A minibinder against a DUF1413 protein from Plesiomonas shigelloides

The starting design was a 69-residue minibinder, one strand followed by three helices, set against the DUF1413 domain-containing protein of Plesiomonas shigelloides. All structures here were modelled, and every statement about binding is a prediction drawn from them, not a measurement.

Target sequence: MKKAITIRLEEYAIQKLEFSALKKEITRQELIESIILDAVKSLDFPDELQLIPESILETIKQKLKSLAIDSEISFKGLLSPSEWQQLSDVQKRNYGKQIKKLVENGDIPELEVGRKKSNNEQQYRVIK

Starting binder sequence: SDDPPGYVTVSEDVLVEAARYLFLYLMQQPEDNSEKIKILMRALRAGERGEFDDETGQQVFDVFLSVFQ

Predicted starting complex, target first:
Amino acid sequence: MKKAITIRLEEYAIQKLEFSALKKEITRQELIESIILDAVKSLDFPDELQLIPESILETIKQKLKSLAIDSEISFKGLLSPSEWQQLSDVQKRNYGKQIKKLVENGDIPELEVGRKKSNNEQQYRVIK
Amino acid sequence: SDDPPGYVTVSEDVLVEAARYLFLYLMQQPEDNSEKIKILMRALRAGERGEFDDETGQQVFDVFLSVFQ
Repeated sequence: MKKAITIRLEEYAIQKLEFSALKKEITRQELIESIILDAVKSLDFPDELQLIPESILETIKQKLKSLAIDSEISFKGLLSPSEWQQLSDVQKRNYGKQIKKLVENGDIPELEVGRKKSNNEQQYRVIK
Repeated sequence: SDDPPGYVTVSEDVLVEAARYLFLYLMQQPEDNSEKIKILMRALRAGERGEFDDETGQQVFDVFLSVFQ
């Protein structure tokens, strides 16, 4: 279903994996996969957070087509009222942070980070 | 082993799941992890689009090591 990925490791680490996998009677791949998953599952964060859905990004892309250059708009303004109302307060905050990162990273090239309003709401400027 | 010297195989599914956990964790940390977060967001999107390659997987794994070192 999903493809195999090859990653580089130091030779000493590969030798340790090979030895441990032989002792456990599993493959080297099974061992490193379990190590990775066990480690990341130990990290602490709220269970409800997720990567911002592609459907929300598509809505934003469509909205940007209608906006004039030099317009200012918030994350809330990039969504329809119904989409905004469907988000929990946690989602609004978290997805707002993700949008800011996408703009800062150049992944939404139509926007640059703008000013914050007096209510601390982050604005974005349409630059293309 | 079928792998080239210095390499091991990991399924894409495992690396995508790891990227999700790392992303959510780092987004909540107070320190500036902007470059690591950029790598993870792009990797997660690549997974969704069927564009997750060895270079993407290597970047995710390097972030993994940086968190657990």

The binder's strand paired with a target strand, with backbone hydrogen bonds from Val8 and Val10 to the target's Ile7 and Ile5. Its first and third helices covered a hydrophobic face that included the target's Ile36, Val40 and Leu43, while its second reached the target's Leu51, Glu54 and Lys101. Each mutant changed the binder only, and was made from and compared with the best design so far.

With Gly6→Gln + Gln58→Phe, the target was predicted to find the binder a looser partner. Gln6, in the loop before the strand, added contact with the target's Glu11 and Ile14. In the third helix, however, Phe58 could not make the glutamine's hydrogen bond to the backbone of the target's Arg8, and the binder's N-terminus lost its polar links to the target's Arg28. Either change could have been responsible.

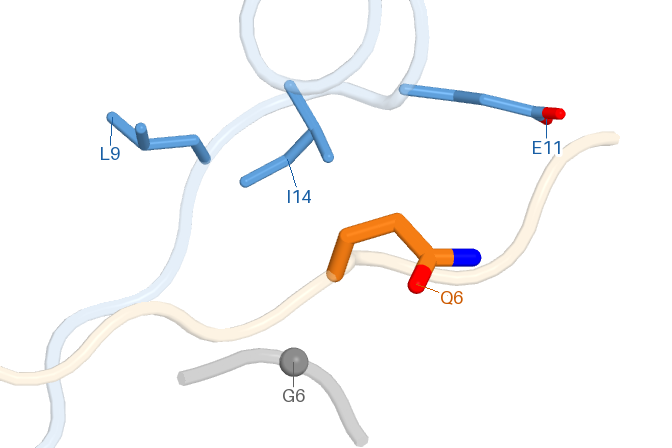
Gly6→Gln beside the target's Leu9, Glu11 and Ile14, with the old side chain gray, the new one orange and target residues blue, as in all close-ups. Each close-up shows one of several predicted models, with close polar atoms joined by dashes; the text goes by what most predictions agree on, which may be fewer bonds.

When the binder carried Val10→Ile, its predicted affinity held steady. The larger strand residue kept the backbone pairing and lay against the same Ile7, Ile32 and Ile36 of the target, so the extra carbon found no new partner.

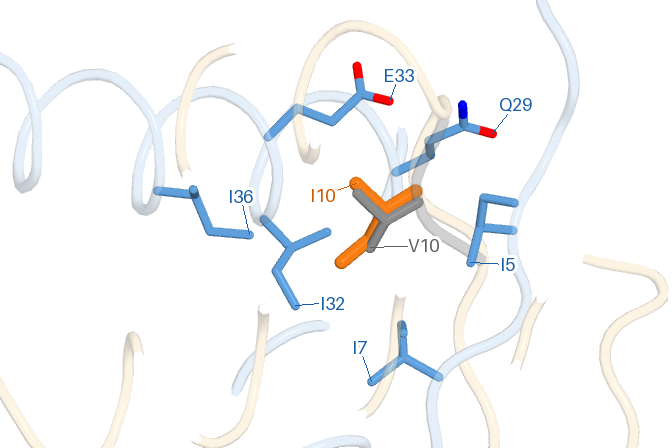
Val10→Ile among the target's Ile5, Ile7, Ile32 and Ile36.

The Arg49→His mutant engaged the target about as strongly in the model as the best design so far. A salt bridge from the second helix to the target's Glu54 became a hydrogen bond, suggesting that a full charge was not needed here.

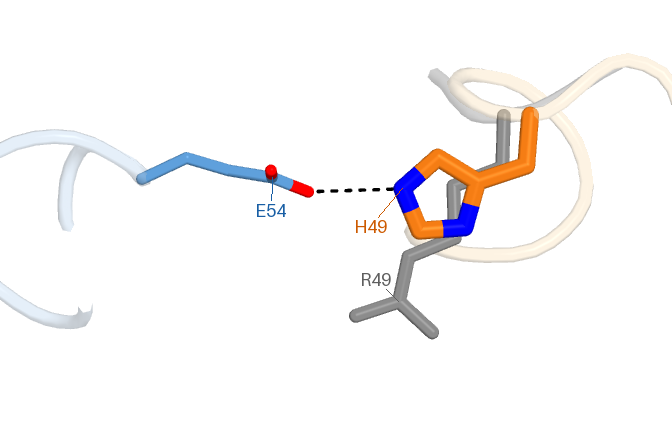
Arg49→His with the target's Glu54.

The mutant Val8→Leu was classed as neutral for predicted affinity. Leucine preserved the strand pairing and reached the target's Ile32 in place of Arg28, but neighbouring Val10 of the binder lost touch with the target's Ile36. The packing seemed rearranged rather than improved.

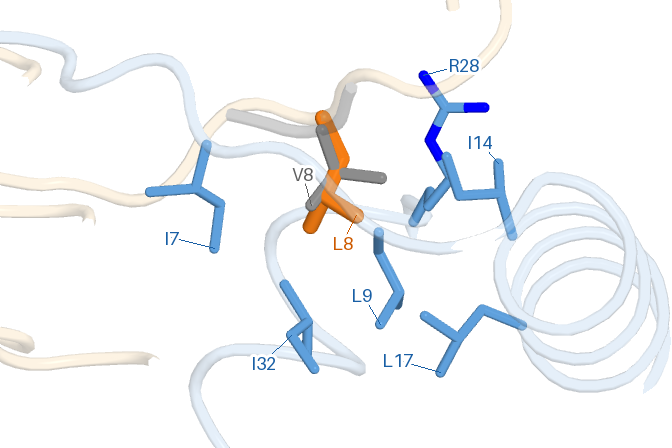
Val8→Leu among the target's Ile7, Leu9, Ile14, Arg28 and Ile32.

Tyr7→Met + Asp54→Asn made the binder an essentially unchanged partner in the prediction. Methionine covered the target's Thr6, Ile7 and Arg8 as the ring had, and Asn54, in the third helix, kept the hydrogen bonds to that threonine. Neither the ring nor the charge appeared essential.

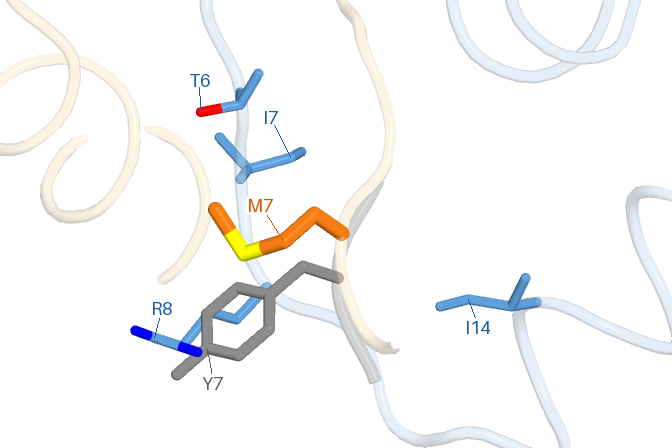
Tyr7→Met over the target's Thr6, Ile7 and Arg8.

With Ser34→Pro + Lys38→Arg in the second helix, computed affinity stayed level. Proline gave up serine's hydrogen bond to the target's Lys101, but the binder's Asp32 formed a salt bridge with that lysine, perhaps compensating. Arg38 rested on the target's Asn105, as Lys38 had.

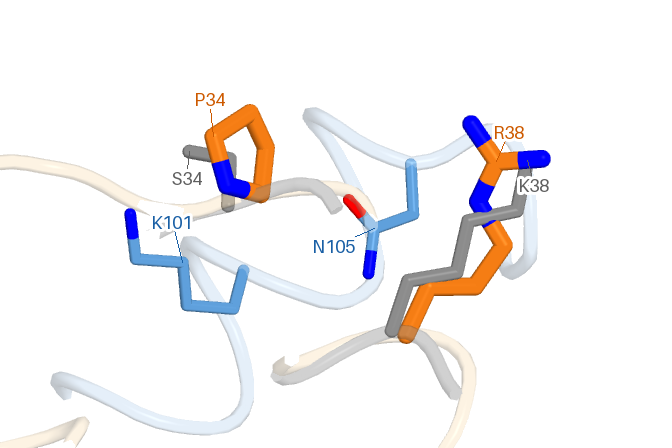
Lys38→Arg and Ser34→Pro near the target's Lys101 and Asn105.

The Asp13→Glu mutant was predicted to bind about as strongly as the best design so far. Aspartate, early in the first helix, had formed a salt bridge with the target's Lys2, which glutamate only grazed. Charge pairs near a chain end are often exposed and mobile, which may explain the indifference.

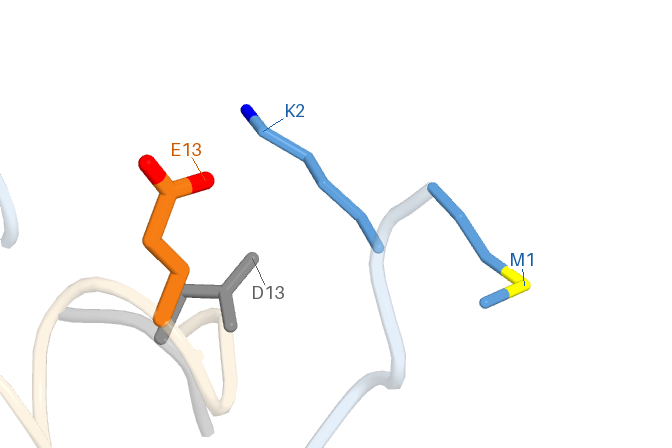
Asp13→Glu near the target's Met1 and Lys2.

The mutant Tyr21→Phe + Asp54→Glu was computed to be affinity-neutral. Phe21, in the first helix, retained the ring's contacts with the target's Val40, Lys41 and Phe45. The longer acid still hydrogen-bonded to the target's Thr6 and also touched its Ile5.

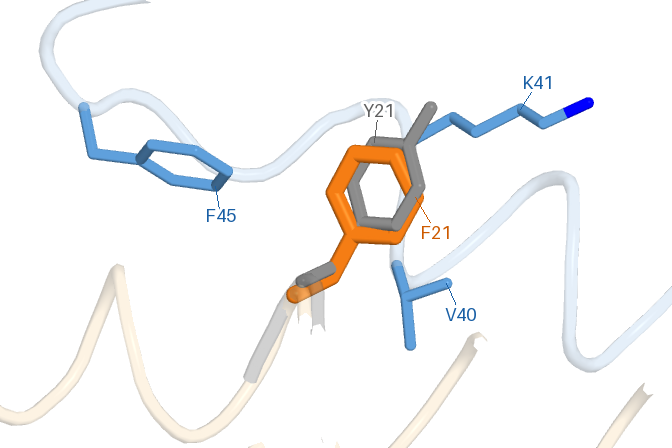
Tyr21→Phe against the target's Val40, Lys41 and Phe45.

Given Asp13→Ser + Ala18→Ser, the target was expected to find the binder much the same partner. The salt bridge to the target's Lys2 again disappeared, while Ser18, in the first helix, was small enough to sit against the target's Val40 as alanine had.

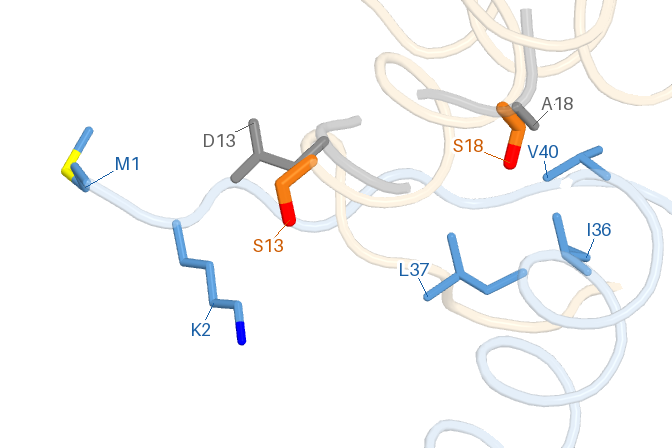
Ala18→Ser and Asp13→Ser with the target's Lys2, Ile36, Leu37 and Val40.

When the binder carried Asp13→Leu + Asp54→Asn, modelled affinity scarcely moved. Leucine leaned on the target's Lys2 without pairing with its charge, and asparagine again bonded to the target's Thr6. Acidic, polar and hydrophobic replacements had now all been tolerated at position 13.

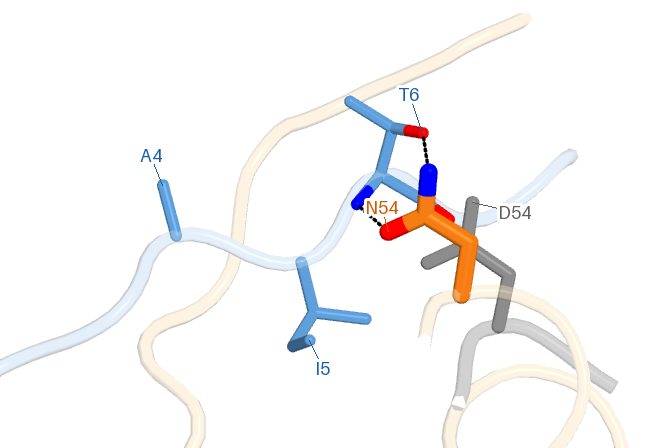
Asp54→Asn beside the target's Ala4, Ile5 and Thr6.

The mutant with Tyr21→Phe alone matched the best design so far in predicted strength. The ring still met the target's Val40, Lys41 and Phe45, so the tyrosine hydroxyl apparently contributed little.

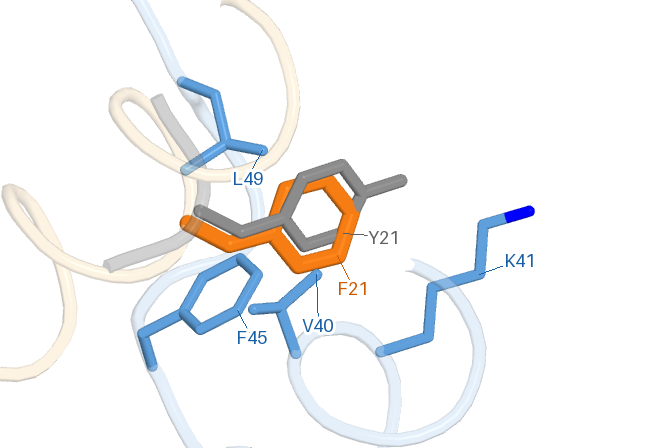
Tyr21→Phe with the target's Val40, Lys41, Phe45 and Leu49.

The mutant Tyr21→Arg was predicted to be affinity-enhancing, and it became the best design so far. Arginine kept the ring's packing partners and added hydrogen bonds to the backbone of the target's Val40, Lys41 and Leu43. These residues lie where a target helix ends, and such ends expose carbonyl oxygens that suit a positively charged donor. That probably explains why arginine gained where phenylalanine had not. Nearby, the binder's Leu22 shifted from the target's Val40 to Leu43.

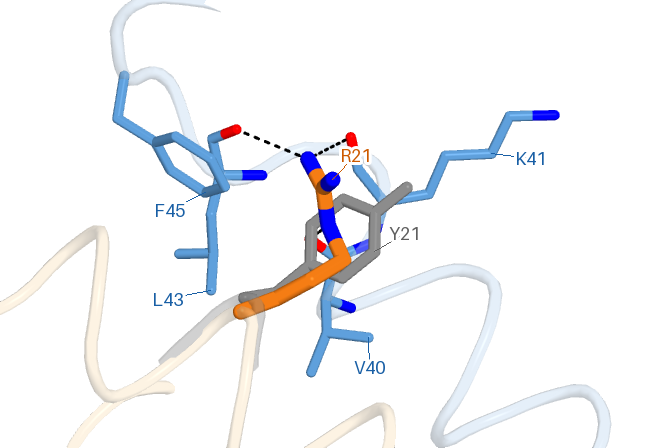
Tyr21→Arg with the target's Val40, Lys41, Leu43 and Phe45.

With Leu15→Tyr added to this design, the target was predicted to find it a looser partner. Leucine, in the first helix, had touched the target's Ile5, and tyrosine reached Ile7 as well, while the binder's Gln58 lost its packing against the target's Arg8. A bulky, polar-tipped ring may have fitted poorly beside the paired strands, though the contacts did not settle the cause.

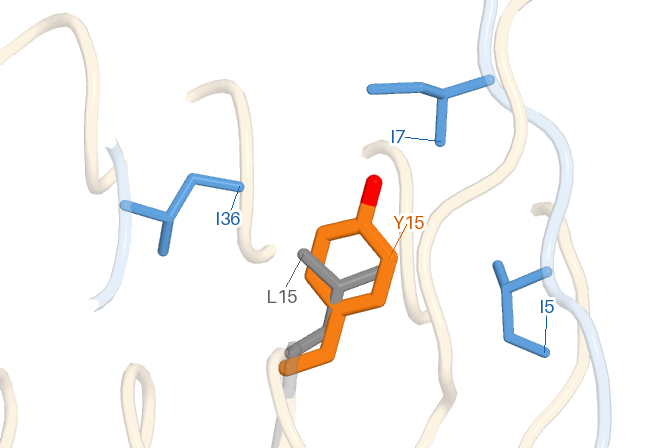
Leu15→Tyr near the target's Ile5, Ile7 and Ile36.

When the binder carried Leu44→Asp, its computed affinity fell. This second-helix position still touched the target's Leu51, but now with a carboxylate, which is costly to take out of water against a nonpolar partner. That mismatch was the likely cause, although the binder's Arg21 also lost its bond to the target's Leu43.

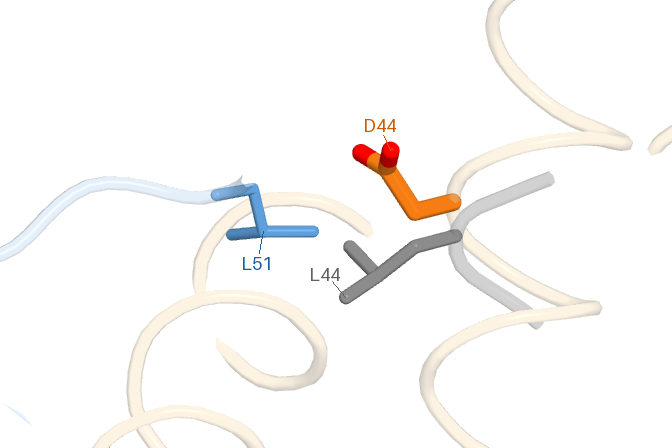
Leu44→Asp against the target's Leu51.

The Gly47→Ala + Glu48→Arg mutant engaged the target more strongly in the model than the best design so far, and replaced it. Glu48, in the second helix, had sat close to the like-charged Glu54 of the target, whereas Arg48 lay against that residue and formed a salt bridge. Turning repulsion into attraction was a plausible explanation. Position 47 made no lasting target contact, but alanine may have steadied the helix, and neither change was tested alone.

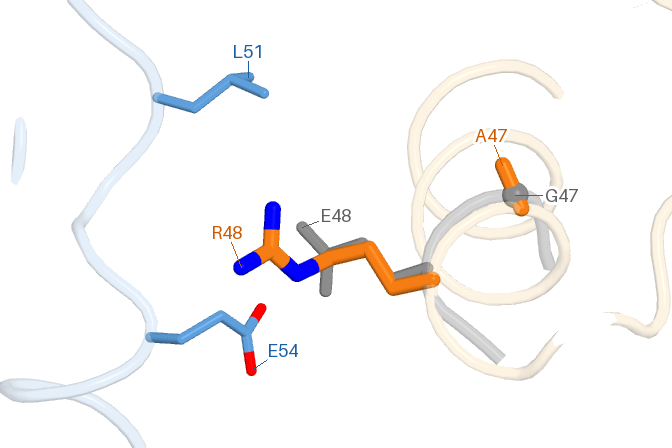
Glu48→Arg and Gly47→Ala near the target's Leu51 and Glu54.

The mutant Met27→Gln was predicted to be strongly affinity-reducing. Methionine, late in the first helix, had nestled against the target's Lys97, Gln98 and Lys101, and glutamine exchanged that packing for a hydrogen bond to the target's Asn94. Long polar side chains have nonpolar stems, so this patch probably favored a hydrophobic partner despite its charges.

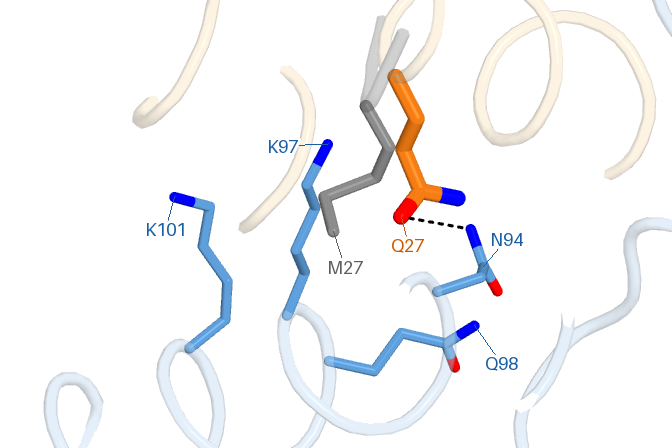
Met27→Gln with the target's Asn94, Lys97, Gln98 and Lys101.

With Val10→Arg + Glu17→Asp, the binder was expected to be a far looser partner. Arg10 kept the strand pairing but traded contact with the target's Ile36 for Glu33, placing a charge among isoleucines where valine and isoleucine had both served. The shorter Asp17, in the first helix, only brushed the target's Leu37, on which glutamate had rested. The arginine seemed the likelier cause, but the effects could not be separated.

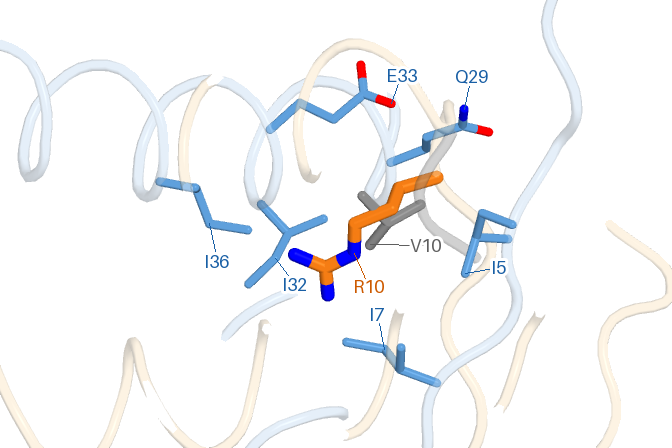
Val10→Arg among the target's Ile5, Ile7, Ile32, Glu33 and Ile36.

When the binder carried Ser66→Ala, predicted affinity held steady. Neither residue at this third-helix position made consistent contact with the target.

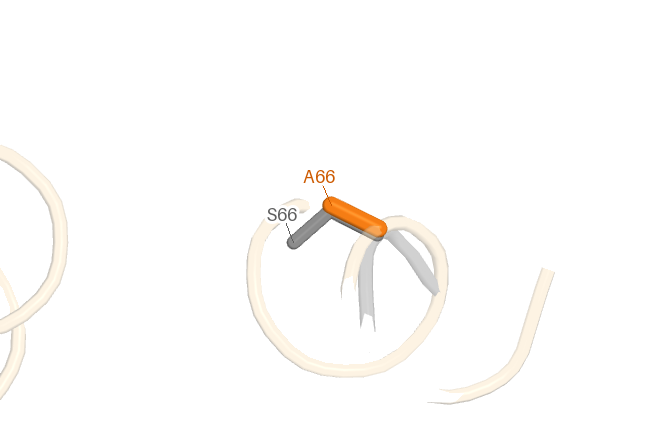
Ser66→Ala, with no target residue close enough to be drawn.

The best design overall carried Tyr21→Arg + Gly47→Ala + Glu48→Arg. It was predicted to bind far better than the starting design, with a confidently modelled interface.

Final binder sequence: SDDPPGYVTVSEDVLVEAARRLFLYLMQQPEDNSEKIKILMRALRAARRGEFDDETGQQVFDVFLSVFQ

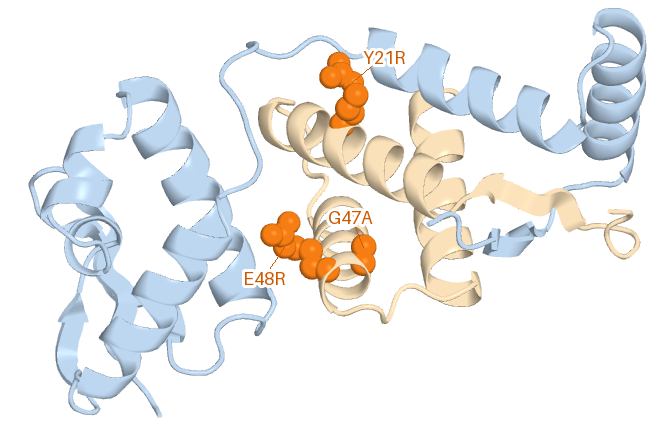
The final complex, with the target pale blue, the binder pale orange and the side chains that differ from the start as orange spheres.

For this target, the predictions favored a paired strand with aliphatic side chains at binder positions 8 and 10, flanked by hydrophobic helices. The binder's Val14, Phe61, Phe64 and Phe68 covered the face around the target's Ile36 and Val40, though they were never varied. Leucine was preferred at 15 and 44, facing the target's Ile5 and Leu51, and methionine at 27, against the target's Lys97, Gln98 and Lys101. Arginine was favored at 21, where it could reach the target's backbone, and, together with Ala47, at 48, opposite the target's Glu54. Binder positions 7, 13, 49 and 66 allowed some freedom, as did 54 among side chains that bonded to the target's Thr6.

The predictions argued against tyrosine at 15, glutamine at 27 and aspartate at 44. On the less certain evidence of paired changes, they also disfavored arginine at 10 with aspartate at 17, glutamine at 6 with phenylalanine at 58, and an acid at 48. Overall, they favored keeping hydrophobic contacts intact and placing charge where the target offered a complementary partner.